Student: Which surface of the target does this minibinder cover?

Tutor: It lies across a sheet of strands, a neighbouring helix and the surrounding loops of a DUF1795 domain-containing protein from Gloeobacterales. All structures and effects here come from computation, not experiment.

Student: The target is MGGRKVQGSRARSKFLGLGLSLVVAMASGPVGARIQRVVDSALDVSFVPPPYFQTQPVTKGGVVHFSLVPPDKSVTISTGGYKDKKLHNSPPMEPEQVKAACTNALGQLGKGFTITLSKRFLLDSQNGAECQFTDTKGRTVHWVGATVPAQMVLFMADWPKPPSKEQVTIFRQFLGGIQIF

The starting binder is SFSLDDTIEELRERFDEVVEEGDVDGGFEELEDFVERVIDEADKKGEITDLDIFILWSNLWTRIAPYLRSQ

Structure prediction before any mutation:
């Protein structure tokens, strides 16, 4: 609880204070705007929700951790992943492995989905893949996954209708703000 | 012996049952347990790769995430 009132150890507070101040400063953002970085401590990953998106923690403690939704519900961004010692470090995926991952990971979403993008992707400099799928009604899913030692991190934008160029840009900027510790 | 394709098909069948029954909270938890057990057993026998593990979790994750956002 309030064990901080006991000043038993000064050495601890020095680095802890700097580390906490840096994170708070990042979360506070520039003057006149609030930038709120969300930390997913279960996966040692953080992200900045796009402007005006509401961040909802998913109440099940499973592999889906956050849902980010704008007021018009034009997209849902899902975040999550898995942390397990059995998941070892993977080498960079070759193009064939990326296509296989896209096909097997996302080809089962429903009937009528077509892969429209399948390529290697660096997520905060970590090796991964990106896949894009579009169904016959224009629903578009942009999926990004990366592996690091003992974990994977997953992000997906799900648009019920074909996304505009602005919507794609917003998601790309979101991906650029992801940090893996 | 472990088969990625057979596991994905069983996961799909189980997922379809959960959705039809409508108990998504408890049902999705059981799917996560299934994937974890399959991975653990295959890992003990040296029959599963990191790519297999990544694909299995990604497959499950991608199926369930849209249902959790519809709240």
């Amino acid at each position: 609880m309030g064990g901080r009132k006991v000043q038993g150890s000064r050495a601890r507070s020095k680095f802890l204070g700097l580390g906490l101040s840096l994170v708070v400063a990042m979360a506070s953002g520039p003057v006149g705007a609030r930038i709120q970085r969300v930390v997913d401590s279960a996966l040692d990953v953080s992200f900045v929700p796009p402007p005006y998106f509401q961040t909802q923690p998913v109440t099940k403690g499973g592999v889906v951790h956050f849902s980010l939704v704008p007021p018009d519900k034009s997209v849902t961004i899902s975040t999550g992943g898995y942390k397990d010692k059995k998941l070892h470090n993977s080498p960079p995926m070759e193009p064939e492995q990326v296509k296989a991952a896209c096909t097997n990971a996302l080809g089962q979403l429903g009937k009528g989905f077509t892969i429209t993008l399948s390529k290697r992707f660096l997520l905060d400099s970590q090796n991964g893949a990106e896949c894009q799928f579009t169904d016959t009604k224009g629903r578009t899913v942009h999926w990004v996954g990366a592996t690091v030692p003992a974990q994977m991190v997953l992000f997906m934008a799900d648009w019920p209708k074909p996304p505009s160029k602005e919507q794609v840009t917003i998601f790309r900027q979101f991906l650029g703000g992801i940090q893996i510790f | 012996s472990f088969s990625l394709d057979d596991t994905i098909e069983e996961l799909r069948e189980r997922f379809d049952e959960v959705v039809e029954e409508g108990d998504v909270d408890g049902g999705f938890e059981e799917l996560e347990d299934f994937v974890e057990r399959v991975i653990d057993e295959a890992d003990k026998k040296g029959e599963i790769t990191d790519l297999d593990i990544f694909i299995l979790w990604s497959n499950l994750w991608t199926r369930i995430a849209p249902y959790l956002r519809s709240q």

Could D50N+I53T+N59Q in the binder weaken the interaction?

Tutor: Yes, it likely weakens it greatly. Binder D50 hydrogen-bonds to the backbone of target H88 and N89, whereas N50 only grazes that loop. T53 keeps target L87 but loses K86, while Q59 adds target A105. A loosened hold on the loop may be responsible, though no replacement is isolated. The start remains the working design.

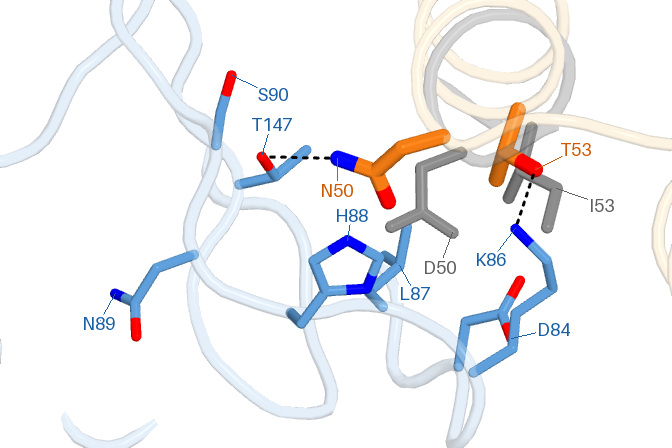
D50N and I53T near target K86, L87, H88 and N89, with old side chains gray, new ones orange and target residues blue. Only one of the repeated predictions is pictured each time, with dashes for its possible hydrogen bonds; the text counts only contacts that most of the models share.

Student: Is L4M+E32Y worth pursuing for binding?

Tutor: No, it is predicted to bind worse. Y32 rests against target G62 and V63, which E32 only brushes, but M4 has no steady partner and binder D50 loses its bond to target N89. These contacts don't clearly explain the decline.

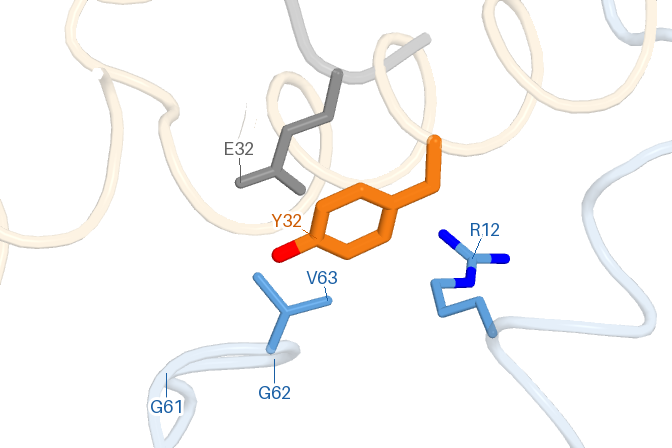
E32Y beside target G61, G62 and V63.

Student: Should E29H+N59L be considered a gain-of-binding variant?

Tutor: No, predicted binding is neutral. L59 trades a hydrogen bond to the target N104 backbone for contact with N104, A105 and Q108, perhaps an even exchange. H29 merely skims the target's K60 loop.

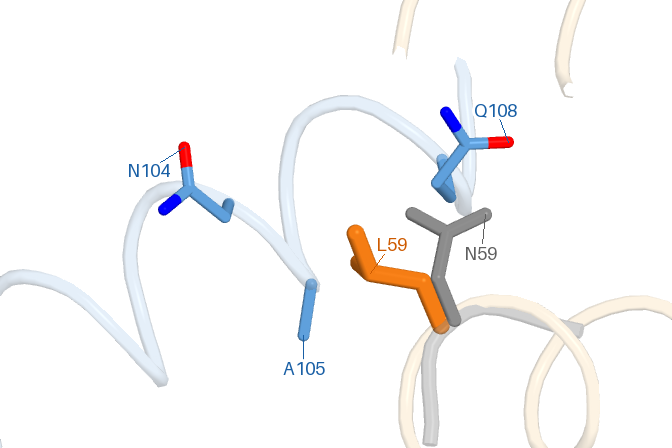
N59L beside target N104, A105 and Q108.

Student: Is R12Q+K44E+W61F favourable or unfavourable?

Tutor: Favourable in the prediction, so it becomes the working design. In the binder's third helix, F61 gives up tryptophan's hydrogen bond to the target V63 backbone but stays against V63, V64, L154 and M156. The smaller ring may suit this greasy patch, and binder E36 now bonds to target Y82. Neither Q12 nor E44 makes steady contact, yet the credit belongs to the set.

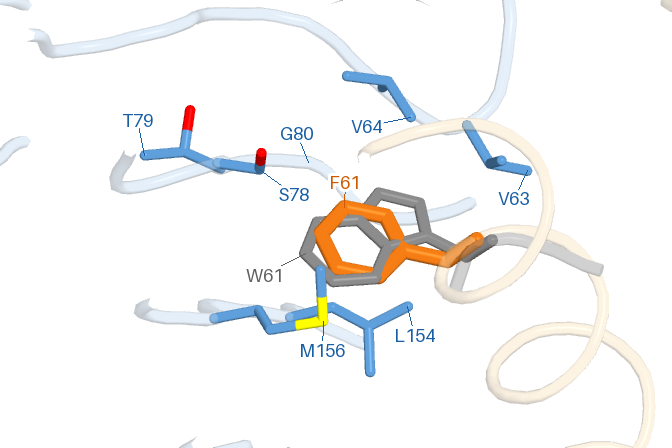
W61F among target V63, V64, L154 and M156.

Student: Does V38A+P66A weaken or strengthen the association?

Tutor: It is expected to strengthen it, and both replacements join the working design. Position 38 has no steady target contact either way, and A66 touches target M156 more lightly than proline does. Binder F28 and E32 gain contact with target G61 and V63. Removing a proline may relax the third helix, but that is an inference.

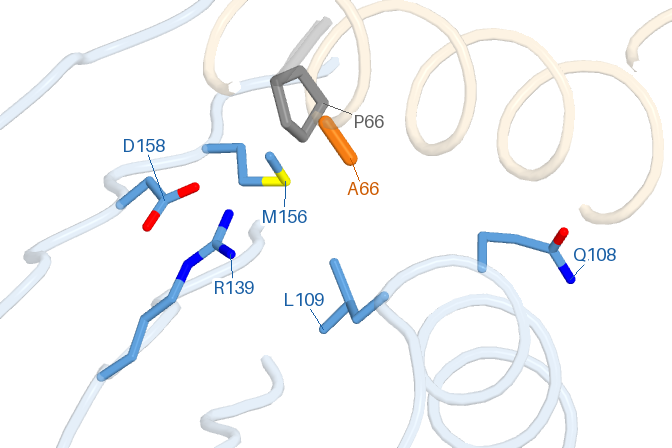
P66A near target Q108, L109 and M156.

Student: Could V24A+D50K weaken the interaction?

Tutor: Unlikely; it should stay similar. K50 keeps a bond to the target H88 backbone and exchanges the one to N89 for K86, so backbone bonding may matter more here than charge. Position 24 stays at the fringe of target K60.

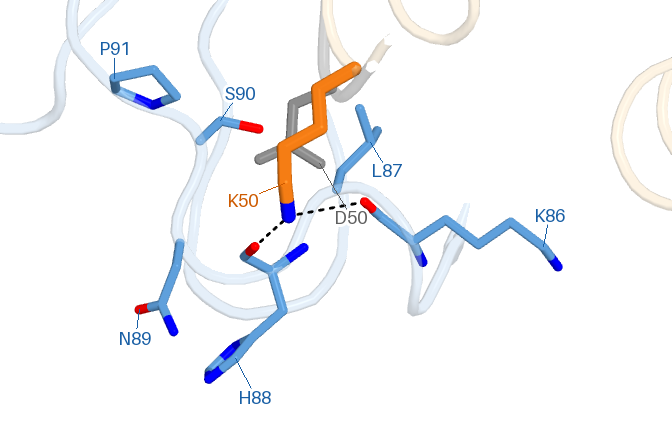
D50K beside target K86, H88, N89 and S90.

Student: Is D40E+F54W worth pursuing?

Tutor: No, its modelled binding is worse. E40 preserves the salt bridge to target K86. W54 occupies much the same site as phenylalanine, by target W143, T147 and M152, but loses A146, while binder I55 loses target A100. The larger ring may fit less comfortably.

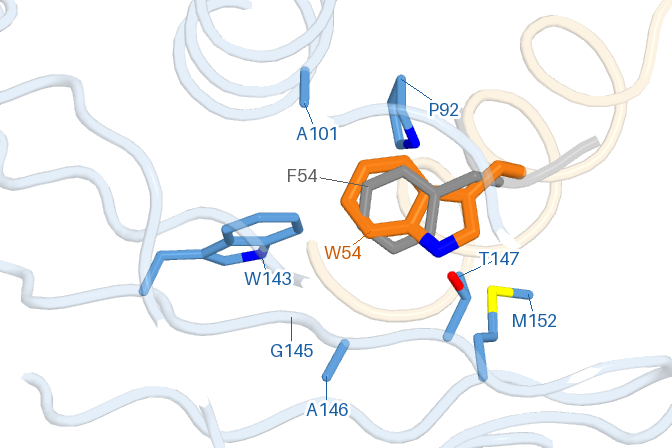
F54W among target A101, W143, T147 and M152.

Student: Is I8Q+V24S+I53D a gain-of-binding variant?

Tutor: No, it is predicted to lose a great deal, and the pose shifts. I53 lies against target D84, K86 and L87, whereas D53 leaves them and only grazes Q97. A carboxylate plausibly suits neither the leucine nor the nearby acid. Positions 8 and 24 also lose their faint contacts.

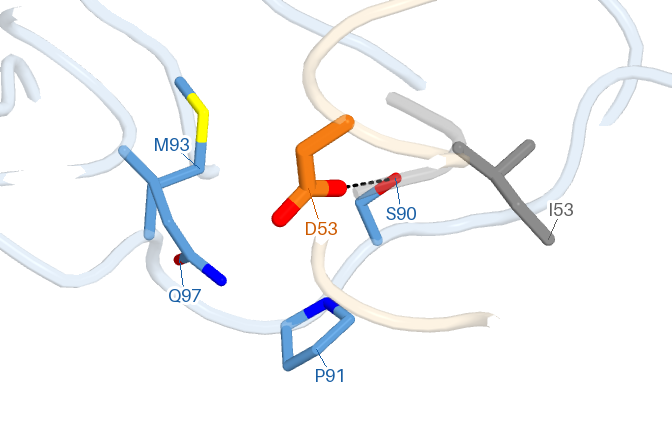
I53D near target P91, M93 and Q97, with the old binder laid onto the new pose.

Student: Is N59S+R63L favourable or unfavourable?

Tutor: Favourable by prediction, and the working design takes both. S59 keeps a hydrogen bond to target N104 with a shorter side chain. L63 stays against target Q108 without arginine's hydrogen bond, and binder Q12 now bonds to Q108. Smaller residues may sit better along this target helix.

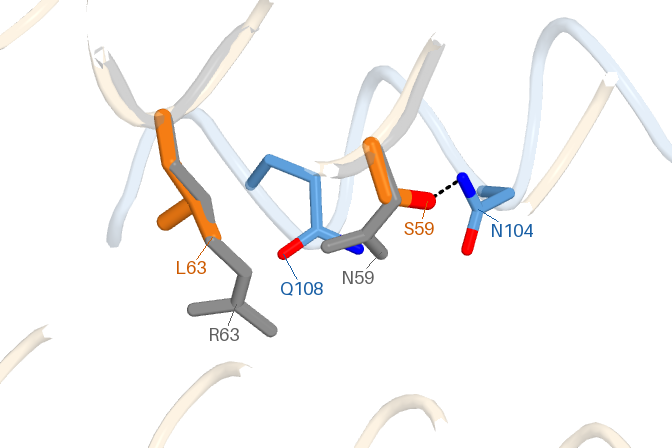
N59S and R63L beside target N104 and Q108.

Student: Does D25W+E36D weaken or strengthen the association?

Tutor: Neither, as modelled. W25 meets target K60 just as aspartate does. D36 swaps a hydrogen bond to target Y82 for a salt bridge to K86 but approaches the like-charged D84, so the effects may cancel.

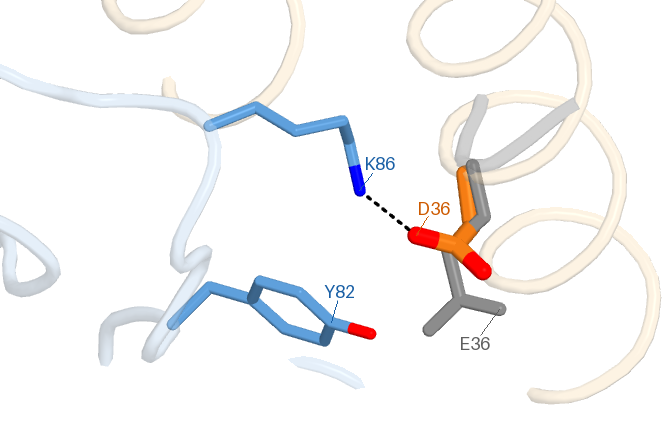
E36D near target Y82 and K86.

Student: Could V35I+S59A+T62I weaken the interaction?

Tutor: Unlikely; it should change little. A59 loses the bond to target N104. I62 loses threonine's bond to target W143 but spreads its contact to A105 and M156, which may compensate. Position 35 remains off the interface.

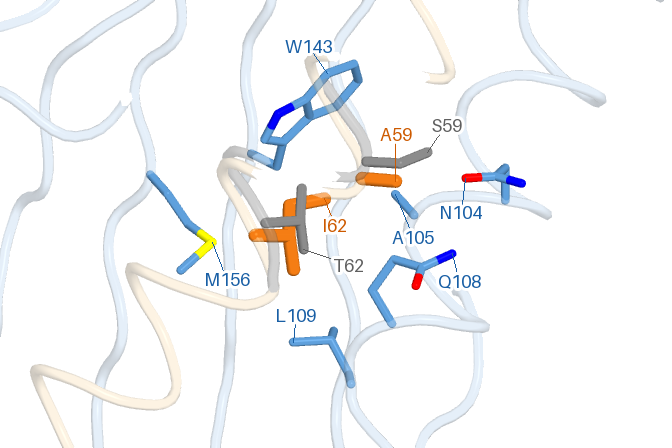
T62I and S59A near target N104, Q108, L109 and W143.

Student: Is F54V+L60G worth pursuing?

Tutor: No, binding is expected to be worse. F54 touches target M93, W143, G145, T147, M152 and L154, while valine reaches only M152, probably leaving the pocket underfilled. G60 also gives up most of leucine's contact with target V63, and glycine may loosen the helix.

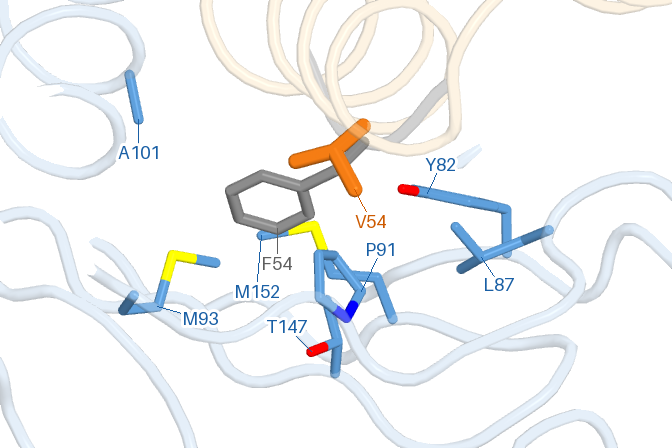
F54V near target M93, T147 and M152.

Student: Should F54K+F61L count as a gain-of-binding variant?

Tutor: No, it loses binding in the prediction, and the pose moves. K54 retains only target T147, and its charge probably suits the hydrophobic pocket poorly. L61 keeps target V63 and L154 but loses V64 and M156. Binder D50 also loses its bonds to the target loop.

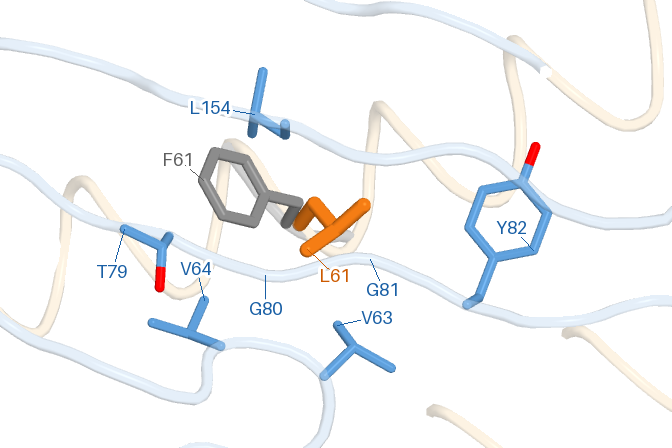
F61L near target V63, V64, G80 and L154.

Student: Is L51F+L60F favourable or unfavourable?

Tutor: Neither; the prediction looks neutral. F51 extends beyond target Q97 to P91, M93, A100 and A101. F60 stays on target V63, while binder E32 loses its hold there. Here, a wider footprint brings no net benefit.

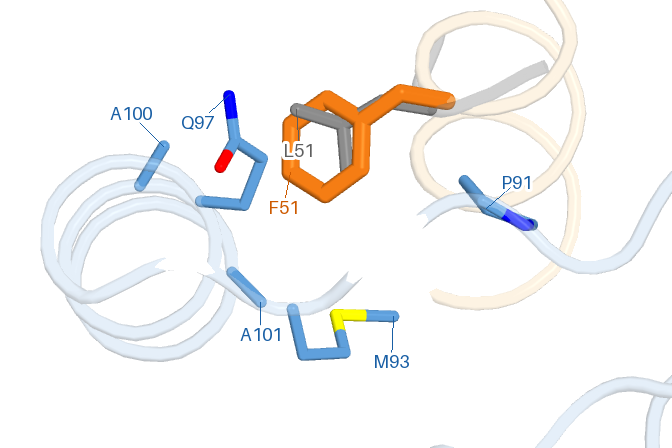
L51F among target P91, M93, Q97 and A101.

Student: Does I39S+R69M weaken or strengthen the association?

Tutor: It is predicted to do neither. S39 replaces nonpolar contact with target K86 by a hydrogen bond. M69 forfeits the salt bridge to target D158, but escapes the like charge of R139 and touches T76 and M156, possibly a balanced trade.

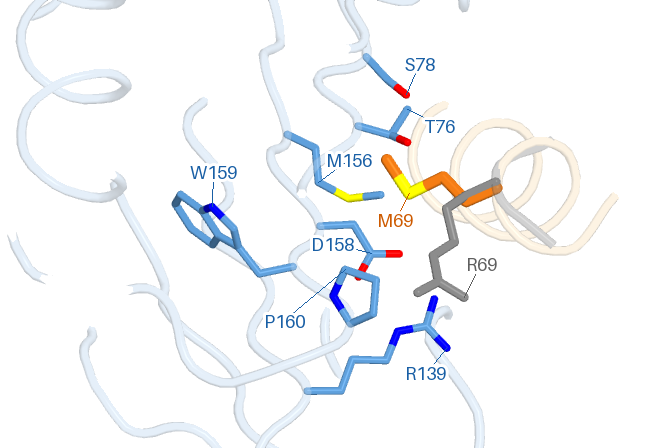
R69M near target T76, R139, M156 and D158.

Student: Could E29K+V35I+S59A weaken the interaction?

Tutor: Unlikely; it should stay about level. Positions 29 and 35 have no steady target contact before or after. A59 again drops the bond to target N104, which the backbone of binder I55 now engages, so the serine hydroxyl seems dispensable.

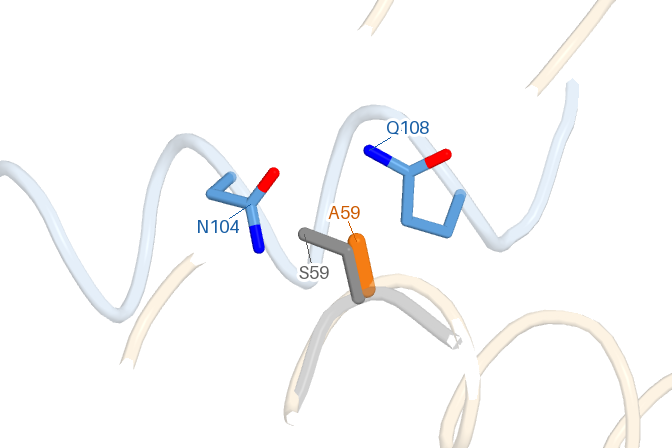
S59A beside target N104 and Q108.

Student: Which design is best overall?

Tutor: The one carrying R12Q+V38A+K44E+N59S+W61F+R63L+P66A. It is predicted to bind far better than the start, with a confidently modelled interface.

Its sequence is SFSLDDTIEELQERFDEVVEEGDVDGGFEELEDFVERAIDEADEKGEITDLDIFILWSSLFTLIAAYLRSQ

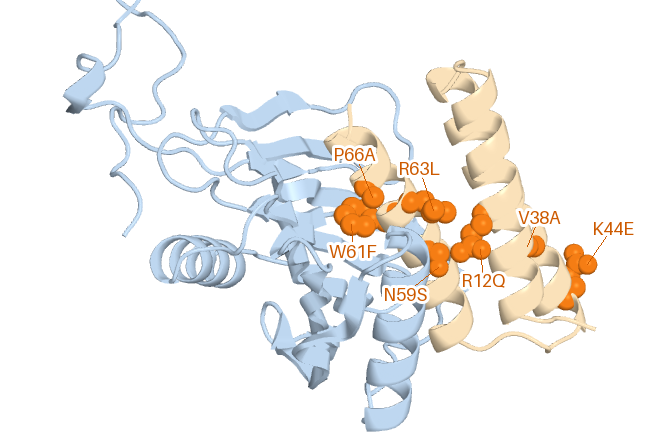
The final complex, with the target pale blue, the binder pale orange and side chains that differ from the start as orange spheres.

Student: What does this target want from a binder?

Tutor: With the caution that every replacement comes in company, the predictions favor a hydrophobic third helix against the sheet. They prefer phenylalanine at binder 54, by target W143 and M152, and at 61, by target V63, V64 and M156. They also favor isoleucine at 53 against target L87, and a residue at 50 that bonds to the backbone around target H88.

Along the target helix, a small residue at binder 59 and leucine at 63 do well, as does alanine in place of proline at 66. Binder positions 25, 29, 35, 39, 51, 62 and 69 appear more forgiving. The predictions argue against polar or acidic residues at 53, a smaller, larger or charged residue at 54, and replacements that loosen the hold on the target loop from K86 to N89.